# Nanobody substitutions against a cyclic diguanosine monophosphate-binding protein

The target is a cyclic diguanosine monophosphate-binding protein from Oceanospirillales.

Target sequence: MEDTRRFTRLPVTLNASLVFPDQTIDGEVHDLSLKGALMLCFSAAIPPDWRGHDGMLNLELNDGELALTMLVRIAHVEDHYTGLEFLEMGIDTISHLRRLVELNLGAEDVLQRELGMLWDNRN

Starting nanobody, numbered sequentially along the chain: QVQLQESGGGLVQAGGSLRLSCAASGSISSGSNMGWYRQAPGKQRELLASITSGGSTKYADSVKDRFTISRDNAKNTVYLQINSLKPEDTAVYYCNSVNYWGFRILDNYWGQGTQVTVSS

Predicted structure:
């Protein structure tokens, strides 16, 4: 079953940085869900052998007035595009993602279903 | 299937300008992200500019005051205007088209490249 069909996709254009112990890679998130993101890495490409490594993703909202931070895992690397799986995020980050989904889709029932799917998948 | 064909490269004197074109054949969707890259001899390919399906653009710091990406969806064509050219801009320039679903790339297409040579 295609996992991507279970979560609402938000086509976005958000400045982002992906932070590792030795470097920070600047770029832009182009697709976002409650489970993960697609990032175009501008300042450097992620080496393909970094698949499975963890990093910290910083997303800029509201023209840089708000930053969301989450632990992510590199799930997929193709050229300068990097697929990221969200591993951990705080309650504040979840709340802002929920509001972002609600504002762009206008569908509270879709959001509640997706939050339920996240909790079902934790086990 | 999508095929990308770059054109507009050539020999130009420093300070000059070129307009690169990338024509797409096949069913490139309005949802595709497009980008321009370049690769100089002995160097890694670098991302210069991107344009999303919604028209949002981003540029590498090294070129953002000189290069402009645009797209014409009616012609399935993406352009890169490159101004104030310097000898260090000499490279093969490549067009890229990406379709994705979620955080996974479904299709990733590259053109054959067009040579830009800037003489001093």
């Amino acid at each position: 079953m295609e996992d991507t069909r279970r979560f609402t996709r938000l086509p976005v254009t958000l400045n982002a940085s992906l932070v590792f112990p030795d470097q920070t890679i600047d770029g832009e998130v182009h697709d976002l869900s409650l489970k993960g993101a697609l990032m175009l890495c501008f300042s450097a490409a992620i080496p393909p052998d970094w698949r499975g490594h963890d990093g910290m993703l910083n997303l800029e909202l509201n023209d840089g007035e708000l930053a969301l931070t989450m632990l992510v895992r590199i799930a997929h690397v193709e050229d300068h595009y990097t697929g990221l799986e969200f591993l951990e995020m705080g309650i504040d980050t979840i709340s802002h993602l929920r509001r972002l989904v609600e504002l762009n889709l206008g569908a509270e029932d879709v959001l509640q279903r997706e939050l339920g799917m996240l909790w079902d998948n934790r086990n | 299937q999508v095929q990308l064909q770059e054109s507009g490269g050539g020999l130009v004197q420093a300070g000059g300008s070129l307009r690169l074109s990338c024509a797409a054949s096949g069913s490139i969707s309005s949802g595709s992200n497009m980008g321009w890259y370049r690769q100089a001899p002995g160097k890694q390919r670098e991302l210069l500019a991107s344009i999303t399906s919604g028209g949002s653009t981003k540029y590498a710091d090294s070129v953002k005051d000189r290069f402009t990406i645009s797209r014409d969806n009616a012609k399935n064509t993406v352009y890169l205007q490159i101004n104030s050219l310097k000898p260090e801009d000499t490279a093969v320039y490549y067009c890229n088209s990406v379709n994705y679903w979620g955080f996974r790339i479904l299709d990733n297409y590259w053109g054959q490249g067009t040579q830009v040579t800037v003489s001093s």

All structures and effects described here are computed predictions, and none comes from an experiment.

## CDR1 and CDR3

The first design makes the substitution N33Y in CDR1, where the asparagine hydrogen-bonds to target H30. Relative to the starting nanobody, which is the initial template, it is expected to reduce affinity greatly. No reliable binding pose emerges, possibly because the site cannot accommodate a large ring in place of the small amide.

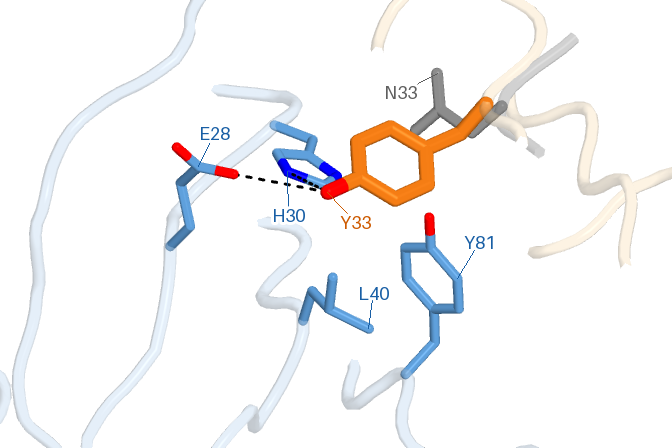
N33Y near target E28, H30, L40 and Y81, with the old side chain in gray, the new one in orange and target residues in blue. Only one of the repeated predictions is pictured each time, with dashes for its possible hydrogen bonds; only those that persist from model to model count as bonds in the text.

N108V replaces a CDR3 residue that hydrogen-bonds to target E78 and D79. This design is inferior by the score. Valine still rests against E78 but cannot donate side-chain hydrogen bonds, so this acidic patch probably prefers a polar partner. Elsewhere, binder F103 and I105 gain contacts, while S50, K58 and Y100 lose some.

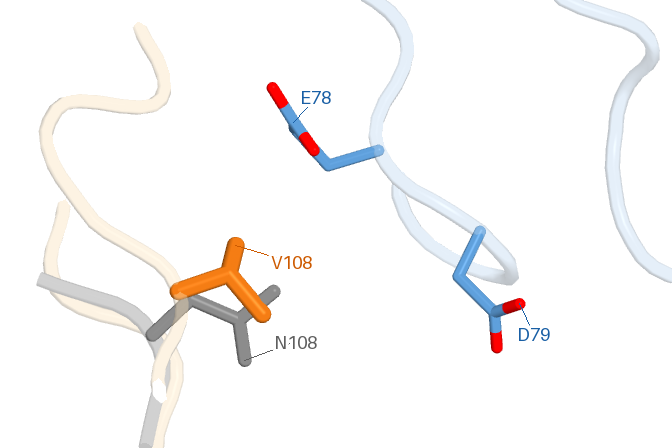
N108V beside target E78 and D79.

In CDR3, W101 lies against target R5. The substitution W101R is expected to enhance affinity, and this design becomes the template. The arginine makes no persistent contact with the target, so the contacts do not explain the gain.

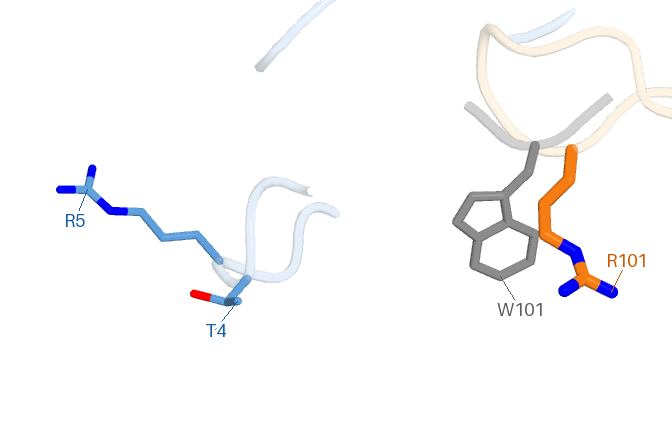
W101R near target T4 and R5.

Binder I105 packs against target L38, E78 and Y81. With I105D, the design is far inferior to the template by the score, and its placement on the target is uncertain. Aspartate would put a charge against nonpolar surface and close to the like charge of E78, both of which are likely to be costly.

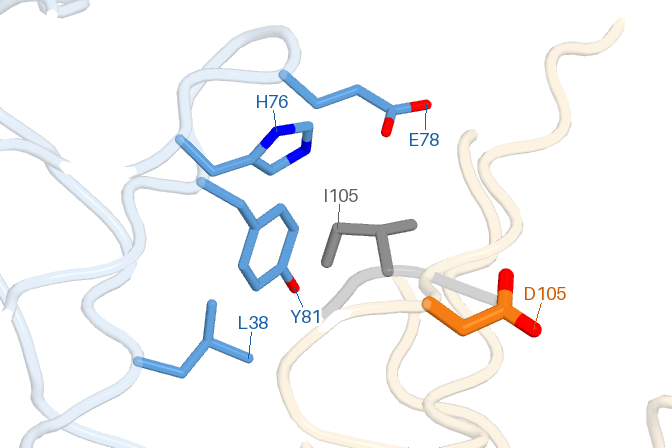
I105D, laid onto the template's pose, with target L38, H76, E78 and Y81.

Y100M removes a CDR3 tyrosine that hydrogen-bonds to the backbone of target H30 and contacts H30, D31 and L38. A large reduction in affinity is expected. Methionine touches D31, L38 and Y81 but no longer H30. In addition, binder I105 loses target L38, and binder R104 comes near the like-charged target R6. A long, flexible side chain may hold this part of the loop poorly.

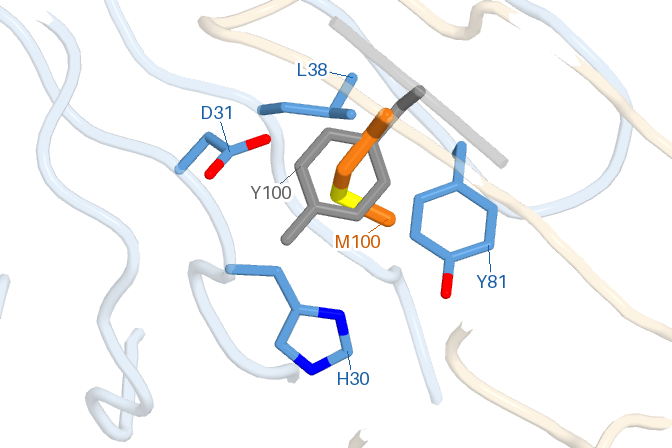
Y100M among target H30, D31, L38 and Y81.

I105V shortens the isoleucine that meets target L38, E78 and Y81 by one carbon. The score is essentially unchanged, and the template is retained. Valine keeps E78 and Y81 but gives up L38, while binder A60 gains contact with target F42. A smaller branched, nonpolar residue appears sufficient here.

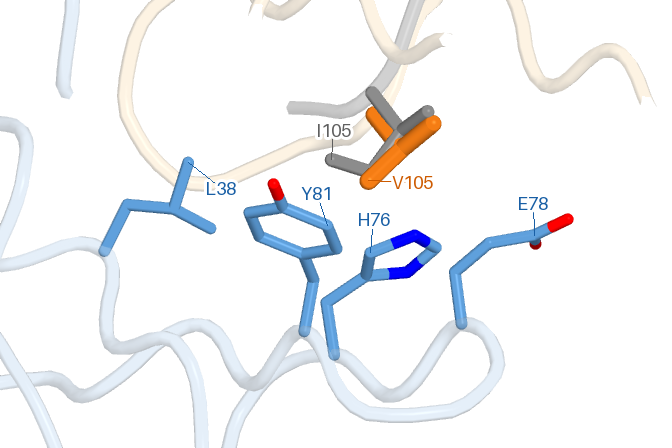
I105V with target L38, H76, E78 and Y81.

The ring of binder F103 lies on target G36, A37, L38 and G83. F103Q is expected to leave affinity about the same and is not carried forward. Of those four residues, glutamine touches only A37, which suggests that the ring contributes less than its broad footprint implies.

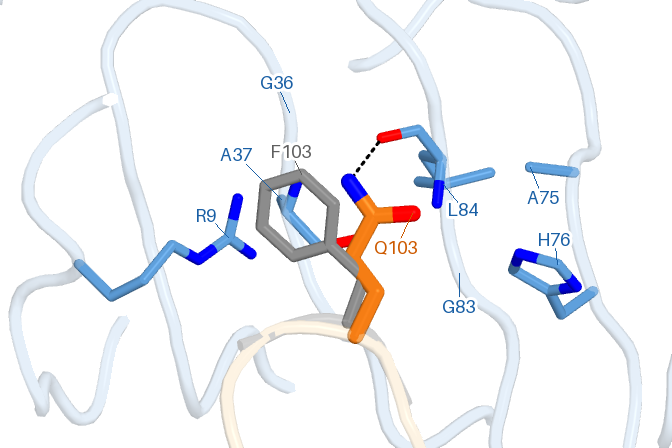
F103Q near target R9, G36, A37, H76 and G83.

## CDR2 near target F42 and T13

Y59I alters a binder residue that only grazes target F42. By the score, this design is on a par with the template, which stays in place. Isoleucine is just as peripheral, and binder A60 picks up a contact with F42. The position probably lies too far toward the edge for this exchange to matter.

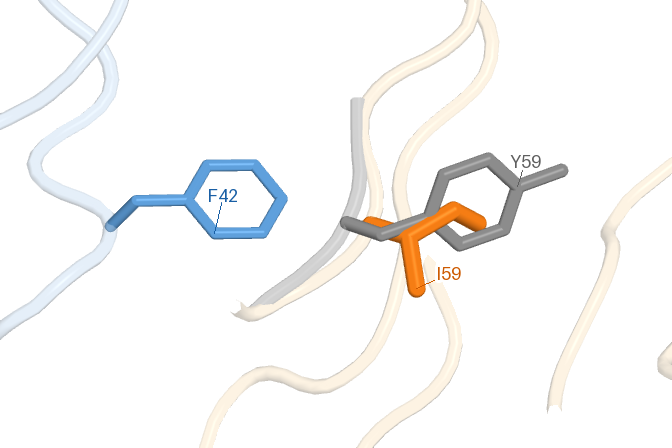
Y59I beside target F42.

In the template, binder T52 makes only light contact with target T13 and H30. T52N is expected to reduce affinity. The asparagine hydrogen-bonds to T13, and further bonds form from binder N33 to target Y81 and from the binder F103 backbone to target H76, although binder S56 loses its contact with T13. The added hydrogen bonds evidently do not make up for replacing threonine.

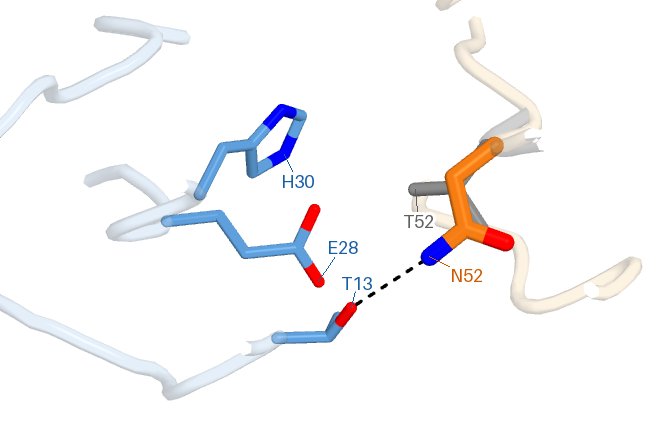
T52N near target T13, E28 and H30.

T52S removes just a methyl group from the same lightly contacting threonine. This design is also inferior by the score. Serine remains at the fringe of target T13 and H30, and the F103 backbone again bonds to target H76. The contacts offer no clear cause, but both replacements lack threonine's β-branch, which may help to shape CDR2.

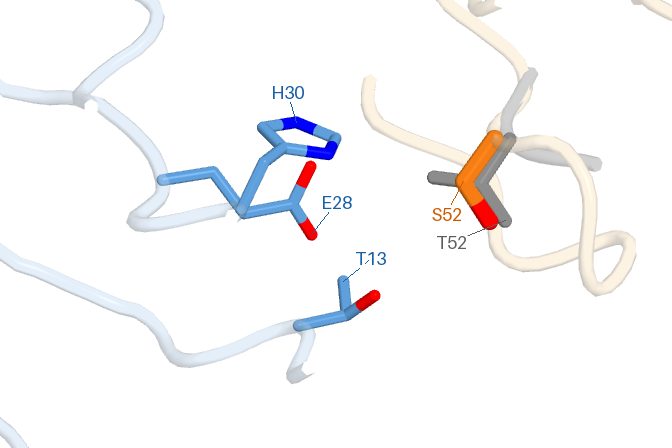
T52S near target T13, E28 and H30.

## CDR3 near target D31

Y100R introduces a positive charge in place of the tyrosine that contacts target H30, D31 and L38 and bonds to the H30 backbone. Affinity is expected to fall sharply. Yet arginine retains all these interactions and adds a salt bridge to D31, and the only loss is between binder S56 and target T13. The contacts do not account for the result. As with methionine, length and flexibility may be the liability, here with the added cost of partly burying a charge.

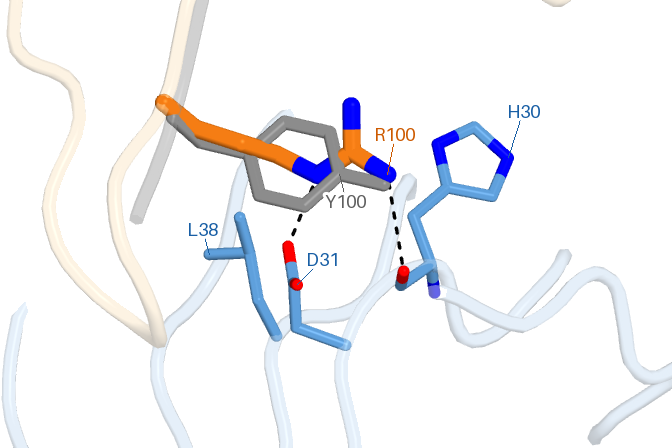
Y100R with target H30, D31 and L38, the earlier binder being laid onto the new pose.

The next design combines Y100V and F103G, removing the tyrosine at target H30, D31 and L38 and the phenylalanine at target G36, A37, L38 and G83. It is superior by the score and becomes the template. V100 packs against D31 and L38 without the bond to H30, and the G103 backbone hydrogen-bonds to target D31 and H76. Binder S56 loses target T13, I105 loses L38, and N108 loses its bond to E78. Removing two bulky rings may let the loop's main chain settle closer to the target. Neither substitution is tested alone, so the gain belongs to the pair.

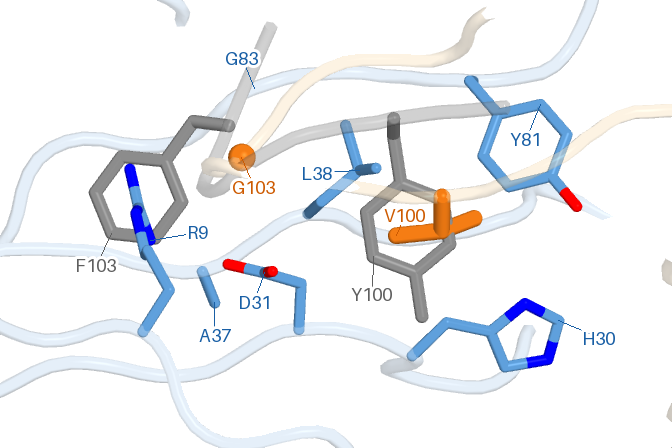
Y100V and F103G near target R9, H30, D31, A37, L38, Y81 and G83.

## CDR2 and CDR3 across the target's strands

In the new template, K58 of CDR2 hydrogen-bonds to target N15, forms a salt bridge with D26 and lies along G27, E28 and F42. K58H is expected to reduce affinity substantially. Histidine keeps only E28 and F42, although binder N108 regains its bond to target E78. Being shorter and mostly uncharged, histidine probably cannot stand in for lysine's amino group at N15 and D26.

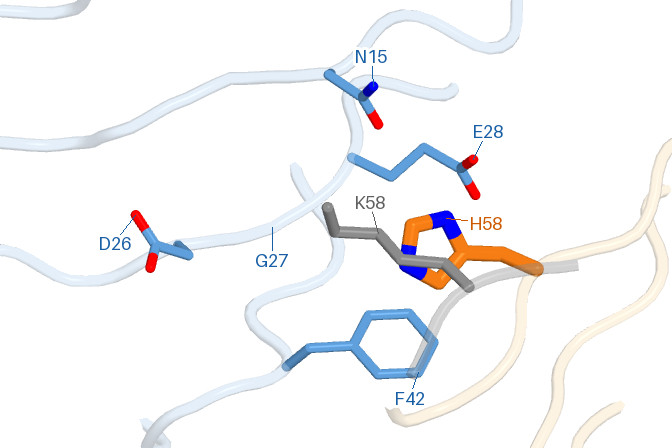
K58H with target N15, D26, G27, E28 and F42.

K58P removes the same lysine and is paired with G102Q, at a CDR3 glycine that brushes target R9 and D31. By the score, the design is far inferior, and no dependable pose is found. Losing the lysine's polar contacts could be enough, judging from K58H. Proline may also distort the strand, or glutamine may crowd the loop, and these effects cannot be separated.

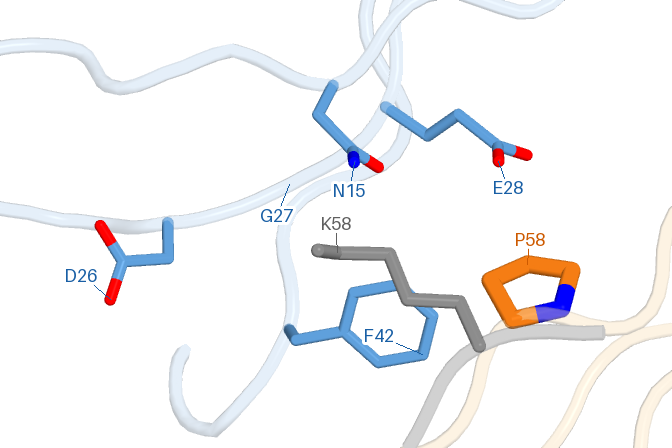
K58P with target N15, D26, G27, E28 and F42.

Binder I105 now rests on target E78 and Y81. Its replacement by an isomer, I105L, is expected to reduce affinity. Leucine touches the same two residues, so the difference may lie in shape: isoleucine and the valine tolerated earlier both branch at the β-carbon, whereas leucine branches farther out.

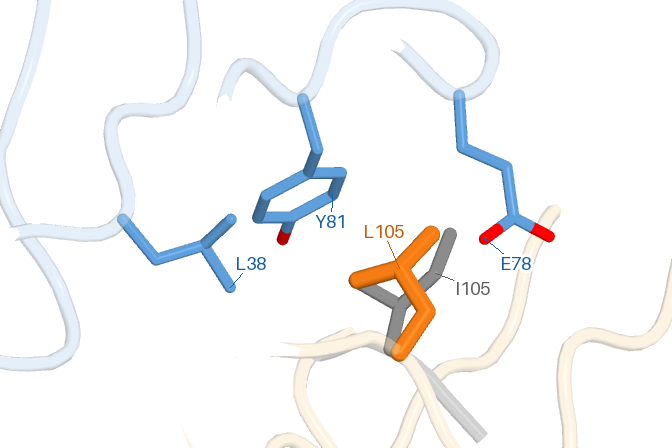
I105L with target L38, E78 and Y81.

S56N changes a CDR2 serine at the margin of target T13 and E28, and the accompanying G103H replaces the glycine whose backbone bonds to target D31 and H76. The pair is inferior to the template by the score. N56 packs against T13, and binder N108 recovers its bond to target E78. H103 contacts target R9 and keeps the backbone bond to H76, but not the one to D31. Restoring bulk at 103 may disturb the loop's close approach, although a contribution from S56N cannot be excluded.

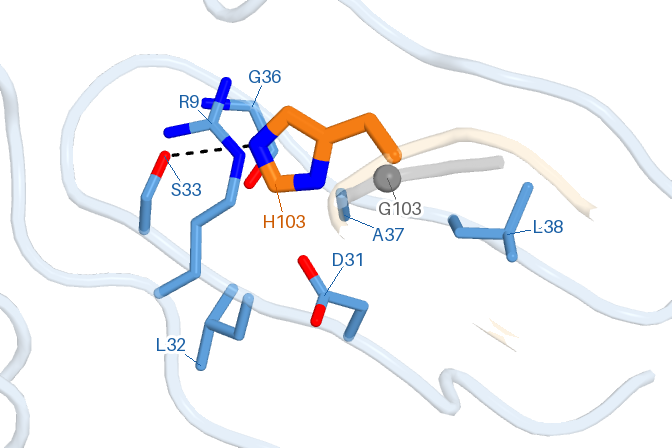
G103H near target R9, D31, G36, A37 and L38.

## The complete interface

The best design carries Y100V, W101R and F103G, all in CDR3. It is far superior to the starting nanobody by the score, and its interface is predicted with confidence.

Final sequence: QVQLQESGGGLVQAGGSLRLSCAASGSISSGSNMGWYRQAPGKQRELLASITSGGSTKYADSVKDRFTISRDNAKNTVYLQINSLKPEDTAVYYCNSVNVRGGRILDNYWGQGTQVTVSS

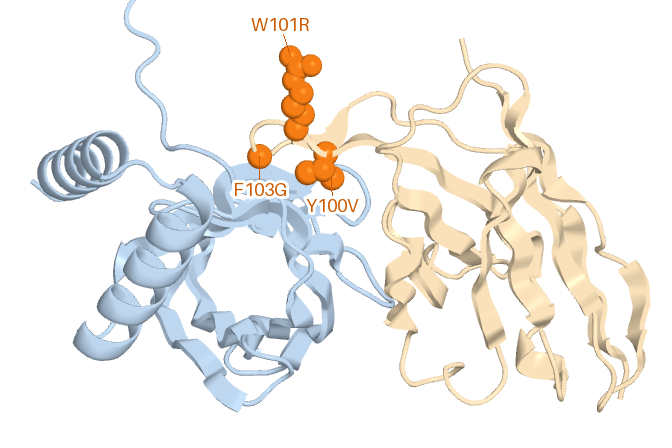
The final complex, with the target in pale blue, the binder in pale orange and the side chains that differ from the start as orange spheres.

The predictions favor keeping three polar anchors on the binder: a small amide at 33 for target H30, lysine at 58 for target N15 and D26, and a hydrogen-bond donor at 108 for target D79. They also favor a β-branched nonpolar residue at 105 against target E78 and Y81, and threonine at 52. Binder Y37, L47, V98 and W110 add contacts with target L40, F42, D79, H80 and Y81, but their importance is untested.

In CDR3, the preferred arrangement pairs valine at 100 with glycine at 103, whose backbone meets target D31 and H76. Arginine is favored over tryptophan at 101, without an evident contact to explain it. The predictions argue against a large ring at 33, loss of the lysine at 58, long flexible side chains at 100, and aspartate or leucine at 105. On this target, an extra hydrogen bond or salt bridge does not by itself signal higher predicted affinity.